Biochemist: The target is the 8-oxo-dGTP pyrophosphatase MutT, a NUDIX enzyme from Actinomycetes.

Target: MGSCAHGAAGPAGERLLGRQEFLATLPRRRLAAGALVRDEQGRFCLVEPTYKPRWILPGGTVETGESPREACAREIVEELGVALPVGRLLVLDPVAPDPPVDPHGALILAYDGGVWDGATIARFRLPGDELRSFRFVDVDEATGLLDAVNHRRVVAALDALRTGTVAELG

Starting binder: MTADEYNPNRRYTPGSIREILAQAEAAYRAVRRSPKSGDPILRRHARRLYEAILRVKAGEGVQASMIRLARALRKVRKRLYGGWN

Structure prediction before any mutation:
């Protein structure tokens, strides 16, 4: 058996190339991670992007070399300007492919973003080129801000918090 | 503290550098072909992306150059295609 760990030609390269070729044929789907960041009244934070009409949870796509938790932590700092600990996983949401618009789909994760006092929230600083504003809302207020998919995800996240579980959607 | 500074476990291997750089170059080309190419915000992010690509290729301060490249790529993708939804 070859001991290939490289993409070079020759016996070791042939084995690595075979593995690389197989992996390249596999379906891919993006990973994304968001956080349910709450105030002391149990409301959760939504952010208003400058680049699309609907609000979203703080979060973003998982990049090459990141775990979903690492991506969540990075996006909290980038989007809210503060470092908040990322808690437990609340939701796994597989989003099916929808060609041609979304040919690969996604796996969307939502984490507990904690509960924060007014002093901490007052320190939030948004990148104005990406985010117009933020709001702490309840589920009813979120109906007018979130699309249906994100609203269902948030409802599932809140249920997961209450029950001490992880909601697997899809 | 920036988002990238908060993630102390993130590191760039030769493989991940190549992959991220390829993604960045593809995104830059996508901006040039986009109907949104006249958007001033997208143009600014694309310029920063191009500069970051050059710095990574030049080998200057690989960790810092990759942090700037990843951030520029995120900004272009969000502006060109929307967020992570």
């Amino acid at each position: 058996m070859g001991s290939c760990a490289h993409g070079a030609a020759g016996p070791a390269g042939e084995r690595l190339l075979g593995r690389q070729e197989f992996l390249a044929t596999l379906p891919r789907r993006r990973l994304a991670a968001g956080a349910l960041v709450r105030d002391e009244q149990g409301r959760f934070c939504l952010v208003e992007p400058t680049y699309k009409p609907r609000w979203i949870l703080p979060g973003g796509t998982v990049e090459t070399g990141e775990s979903p938790r690492e991506a969540c932590a990075r996006e909290i700092v980038e989007e809210l300007g503060v470092a908040l600990p990322v808690g437990r996983l609340l939701v796994l949401d597989p989003v099916a492919p929808d060609p041609p618009v979304d040919p690969h789909g996604a796996l969307i994760l939502a984490y507990d973003g904690g509960v924060w006092d007014g002093a901490t929230i007052a320190r939030f600083r948004l990148p104005g080129d990406e985010l117009r504003s933020f709001r702490f809302v309840d589920v009813d207020e979120a109906t007018g801000l979130l699309d249906a998919v994100n609203h269902r995800r948030v409802v599932a996240a809140l249920d997961a918090l209450r029950t001490g579980t992880v909601a697997e959607l899809g | 503290m920036t988002a990238d500074e908060y993630n102390p476990n993130r590191r760039y291997t030769p493989g991940s550098i190549r992959e991220i750089l390829a993604q960045a170059e593809a995104a830059y080309r996508a901006v040039r072909r986009s109907p949104k190419s006249g958007d001033p915000i997208l143009r600014r992010h694309a310029r920063r992306l191009y500069e970051a690509i050059l710095r990574v290729k030049a080998g200057e301060g690989v960790q810092a150059s990759m942090i700037r490249l990843a951030r520029a790529l995120r900004k272009v993708r969000k502006r060109l295609y929307g967020g992570w939804n």

Structural biologist: All structures and binding outcomes here are computed predictions, not measurements.

Biochemist: The first mutant is I20A+R71H+K78N. I20 rests on target T64, R71 grazes target E78, and K78 meets target Y51 while forming salt bridges with E75, E79 and E130. What happens?

Structural biologist: It is predicted to bind more weakly than the start and cannot be placed reliably. Removing lysine from an acidic cluster is a plausible cause, though the swaps aren't separated.

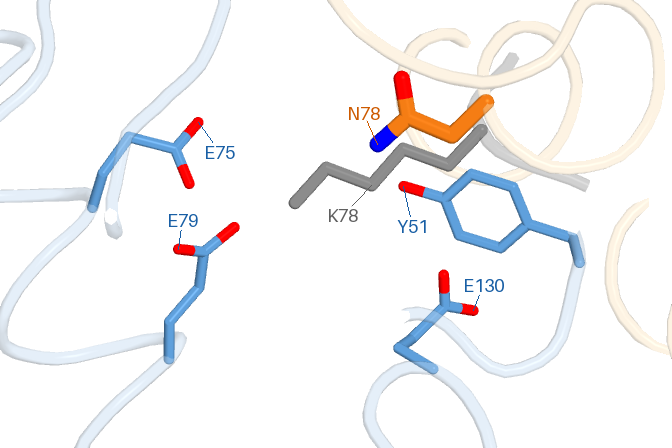
K78N near target Y51, E75, E79 and E130, with the old side chain gray, the new orange and target residues blue. These views use one predicted model apiece and draw its polar contacts as dashes; the text goes by what most predictions agree on, which may be fewer bonds.

Biochemist: What about A3G+R10N+E19G+A70I? A3 touches target V77 and E78, R10 pairs with target E63 and E66, E19 meets target T64, and A70 skims target E63.

Structural biologist: This underperforms the start in silico. I70 lies against target E63, but the other swapped positions lose their contacts and the binder shifts. The added packing apparently cannot compensate.

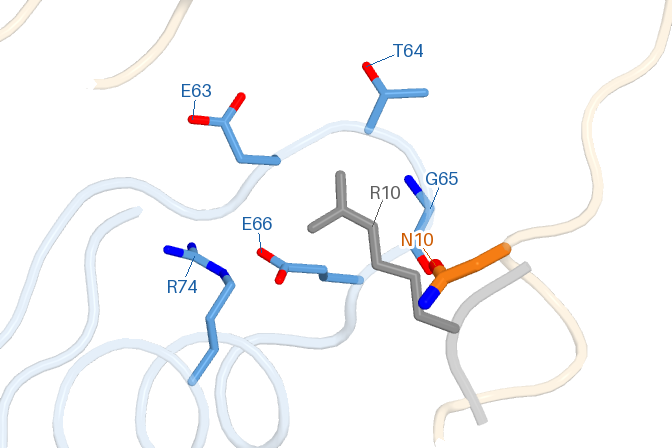
R10N near target E63, E66 and R74.

Biochemist: And S16R+E19Y+R71H+W84F? S16 and E19 border target T64, and R71 borders target E78. W84, in the binder's tail, nestles among target A32, I56, L57 and I108, hydrogen-bonding to the G59 backbone.

Structural biologist: Predicted binding is worse than the start's, with no dependable placement. Phenylalanine is smaller and lacks tryptophan's ring NH, so it may suit that pocket less well.

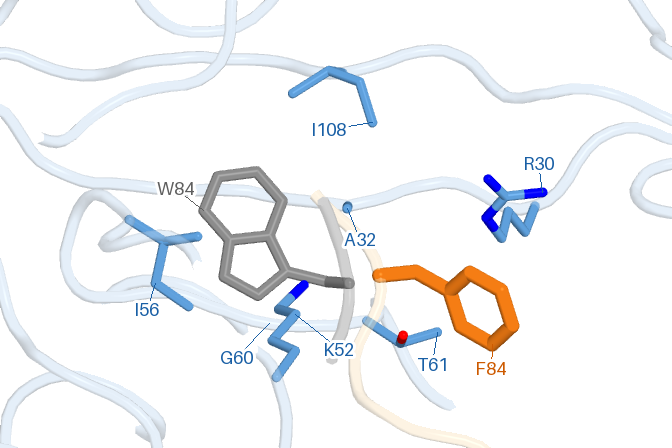
W84F among target A32, I56, G60 and I108.

Biochemist: A52L changes a helix 2 residue with no stable target contact. Does it matter?

Structural biologist: It is predicted to bind more tightly and becomes the best design so far. L52 doesn't engage the target either, but binder R79 and G82 gain hydrogen bonds to target T50 and K52, while binder K75 loses target E130. The effect is presumably indirect, perhaps through helix packing.

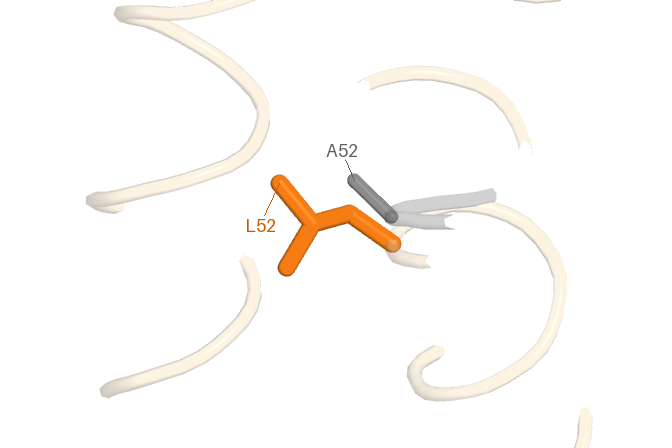
A52L, with no target residue close enough to draw.

Biochemist: On that background, take R71S+R77N+W84T+N85D. R71 touches target E78, R77 pairs with target E63, W84 fills its pocket, and N85 hydrogen-bonds to target K52.

Structural biologist: We'd expect a far weaker binder, and no convincing complex emerges. Threonine probably leaves the pocket underfilled, while the other swaps make the binder more negative against an acidic surface.

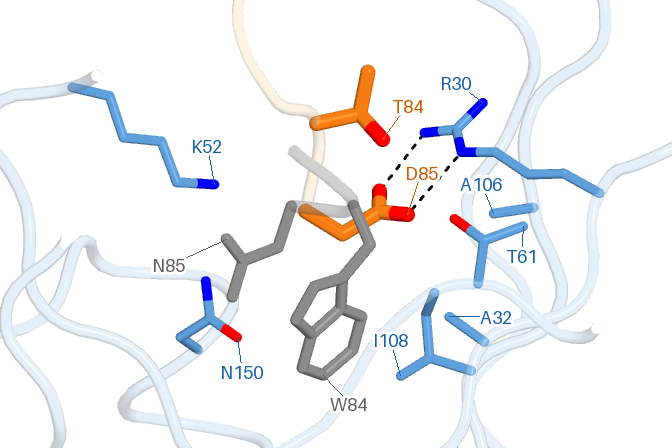
W84T+N85D near target A32, K52, I108 and N150.

Biochemist: How about E5S+Y6I+R77L? E5 has no lasting partner, Y6 lies across target A73, R74 and V77, and R77 bridges to target E63.

Structural biologist: It is predicted to bind worse than the A52L design. I6 keeps only target V77, S5 and L77 hold nothing, and helix 1 loses contacts with target T64. Either the missing ring or the missing charge could be responsible.

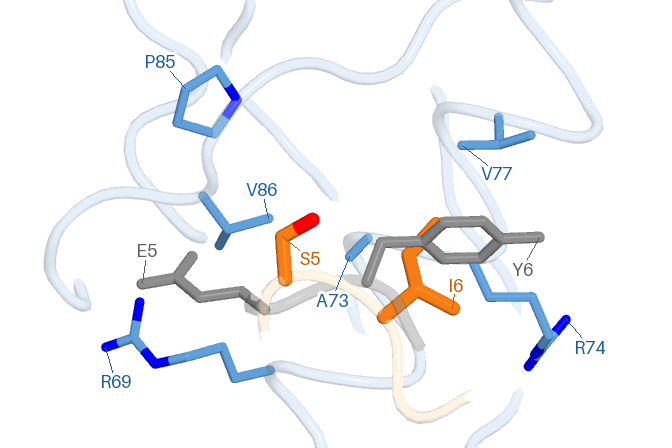
Y6I+E5S near target A73, R74 and V77.

Biochemist: And Y6R alone, replacing the ring on that same target helix?

Structural biologist: Predicted binding is about the same, so tyrosine stays. R6 finds no steady partner, which suggests the ring's contacts are dispensable here.

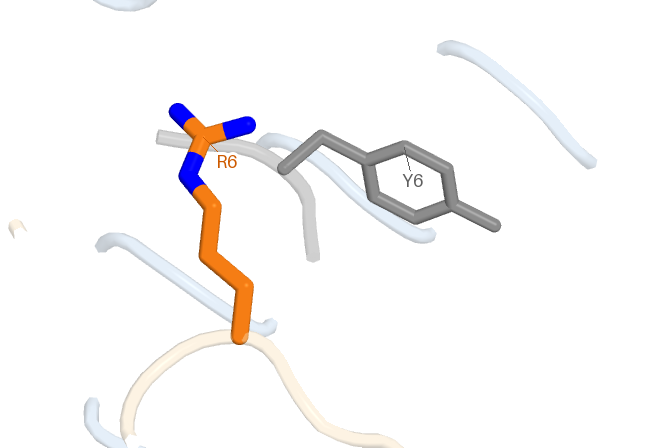
Y6R, with the old binder overlaid on the new pose and no target residue within drawing range.

Biochemist: R44, in helix 2, forms a salt bridge with target D129. What does R44F do?

Structural biologist: It performs similarly in silico and isn't kept. F44 loses the contact, but binder K75 pairs with target E130 and binder R79 reaches the target's D129 backbone, possibly compensating.

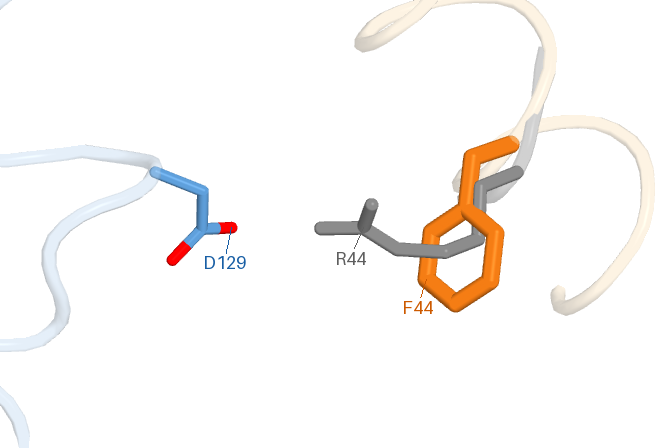
R44F beside target D129.

Biochemist: Next is D4R+S16E+G82R. D4 has no regular partner, S16 brushes target T64, and G82's backbone hydrogen-bonds to target K52.

Structural biologist: This is expected to be a stronger binder, and all three swaps carry forward. R4 forms a salt bridge with target E70 and a hydrogen bond to the G65 backbone. E16 stays marginal, and R82 leans on target K52. Reversing the charge near target E70 is an attractive explanation, but it isn't isolated.

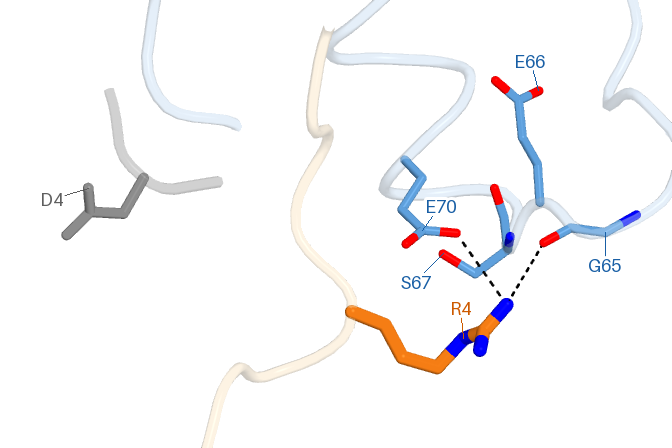
D4R near target G65, E66 and E70, with the old binder overlaid on the new pose.

Biochemist: What of S65N, at a helix 3 position that doesn't engage the target?

Structural biologist: Modelled binding hardly moves, and serine stays. N65 also lacks a partner, which probably explains it.

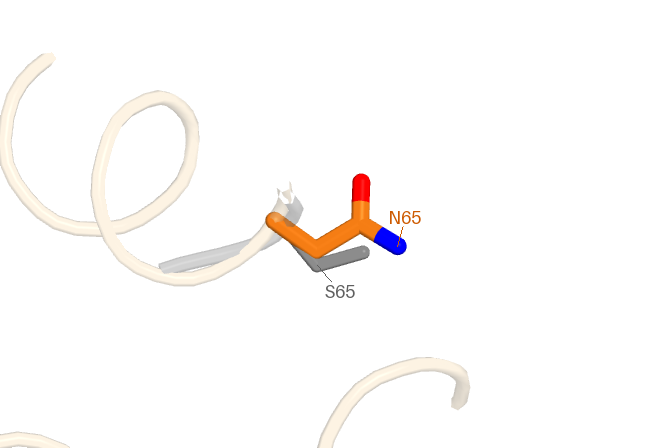
S65N, with no target residue near enough to show.

Biochemist: Binder R71 now forms salt bridges with target E78 and E130. How does R71A fare?

Structural biologist: It ties with the best design so far in silico and isn't adopted. A71 loses those bridges and binder R74 loses its bridge to target E63, while binder Y81 gains target K52. R71's pairings seem to add little overall.

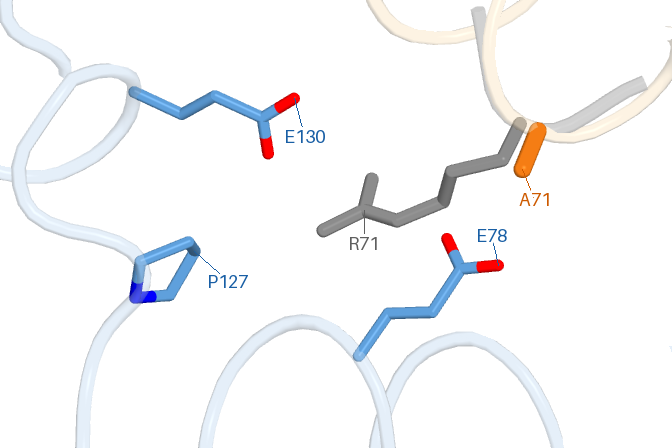
R71A near target E78, P127 and E130.

Biochemist: Consider E5K+R10Q+R77F. E5 grazes target E70, R10 hydrogen-bonds to the target's T64 backbone, and R77 pairs with target E63.

Structural biologist: It is predicted to bind far more weakly. K5 settles against target E70, but binder R4 loses its salt bridge there, and Q10 and F77 disengage. Losing these arginine contacts along an acidic stretch may be what hurts.

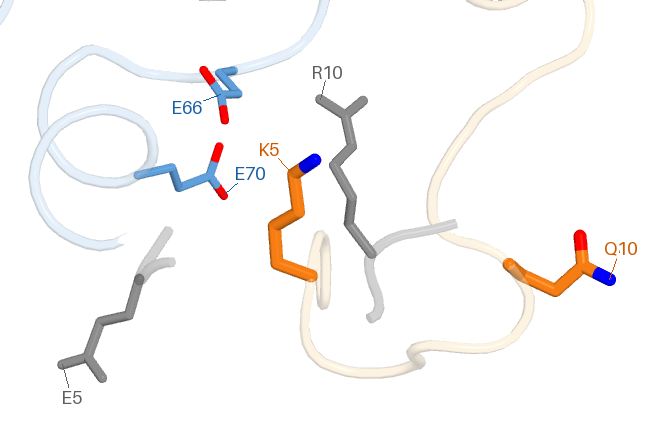
E5K+R10Q near target E66 and E70, with the old binder overlaid on the new pose.

Biochemist: And E16R+R44Y+R74M+K78L? E16 lightly touches target T64 and G65, as R44 does target D129. Binder R74 bridges target E63 and E78, close to the target's own R74, and K78 occupies the acidic cluster.

Structural biologist: It underperforms by a wide margin in silico, without a trustworthy placement. Methionine and leucine offer bulk but no charge, likely leaving those glutamates unpaired.

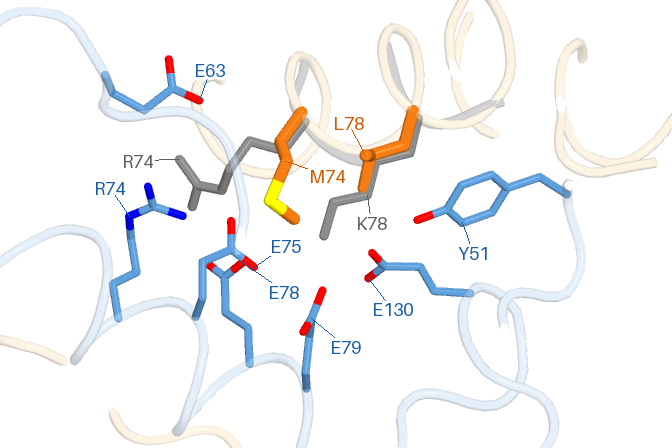
R74M+K78L overlaid on the earlier pose, near target E63, E75, E78, E79 and E130.

Biochemist: What about G61D+R68A+R82G+N85L? G61 and R68 have no stable partners, R82 rests on target K52, and N85 only skims target R30, K52, D147 and N150.

Structural biologist: It is predicted to bind better, making it the best design so far. L85 sits against target I56, and the restored G82 regains its backbone hydrogen bond to target K52. Leucine may extend the hydrophobic contact beside binder W84, though any of these swaps could contribute.

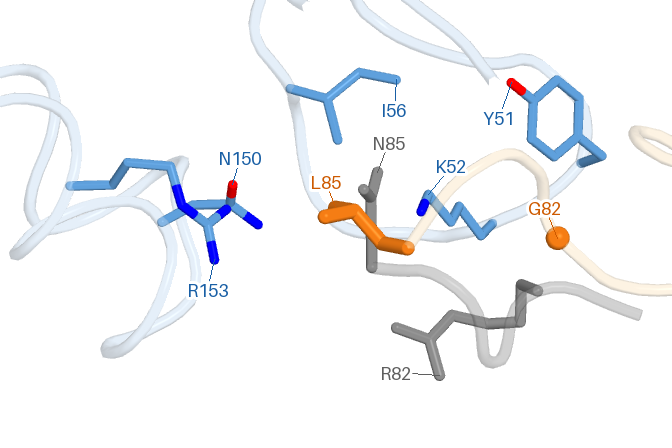
N85L+R82G near target K52, I56 and N150.

Biochemist: Binder E5 still just reaches target E70. What happens with E5Y?

Structural biologist: Expected binding is essentially unchanged, so glutamate stays. Y5 meets target A83, L84 and P85, but binder R4 trades backbone partners and binder R74 loses its bridge to target E63. Gains and losses may cancel.

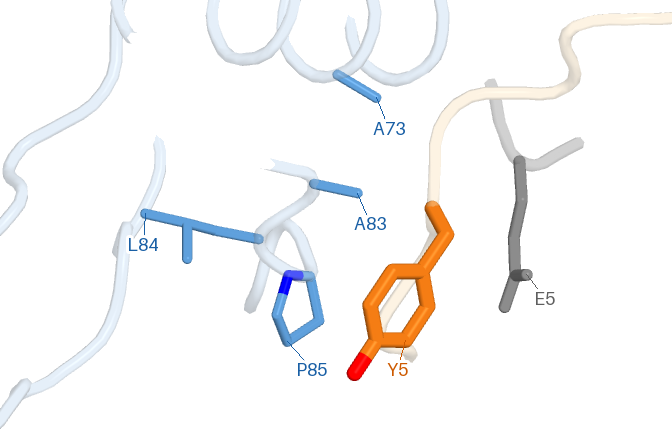
E5Y near target A83, L84 and P85, with the old binder overlaid on the new pose.

Biochemist: And Y6V+E19Q+R71L+L85M? Y6 covers target A73, R74 and V77, E19 pairs with target R28 and touches T64, R71 meets target E78, and L85 meets target I56.

Structural biologist: The prediction is weaker binding. V6 disengages, Q19 keeps target T64 without the salt bridge, L71 retains target E78, and M85 moves to target I108, N150 and R153. Binder R4 also loses target G65 and E70, so several losses may add up.

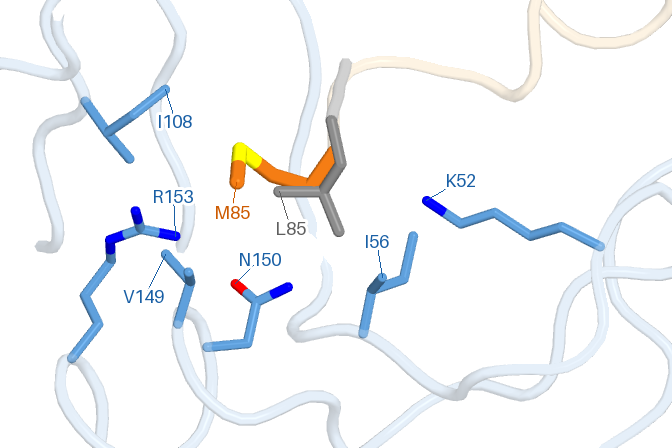
L85M near target I56, I108, N150 and R153.

Biochemist: Which design is best overall?

Structural biologist: The one carrying D4R+S16E+A52L+G61D+R68A+N85L. It has a confidently modelled interface and is predicted to bind far better than the start.

Final binder: MTAREYNPNRRYTPGEIREILAQAEAAYRAVRRSPKSGDPILRRHARRLYELILRVKAGEDVQASMIALARALRKVRKRLYGGWL

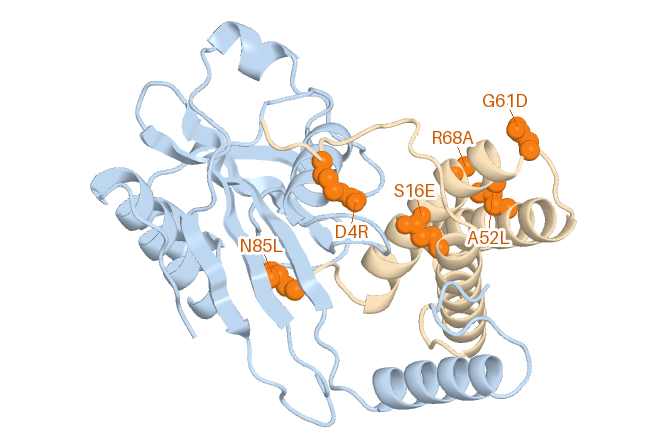
The final complex, with the target pale blue, the binder pale orange and side chains that differ from the start as orange spheres.

Biochemist: So what does this target want?

Structural biologist: The predictions favor a hydrophobic tail and well-placed positive charges. Binder W84 fills the pocket and hydrogen-bonds to target G59, with L85 alongside on target I56. On helix 3, K78 faces target E75, E79 and E130, while binder R74 and R77 share target E63. Near the N terminus, R4 pairs with target E70. Binder R10, E19, I20 and Q23 surround target T64 with hydrogen bonds and packing. Leucine is favored at binder position 52, even without direct contact.

The predictions disfavor mutants that shrink binder W84 or neutralize its R10, E19, R74, R77 or K78, although that evidence comes entirely from combined swaps. Not every contact appears to matter: binder Y6, R44 and R71 each tolerate a single swap, and the extra packing from E5Y brings no predicted gain.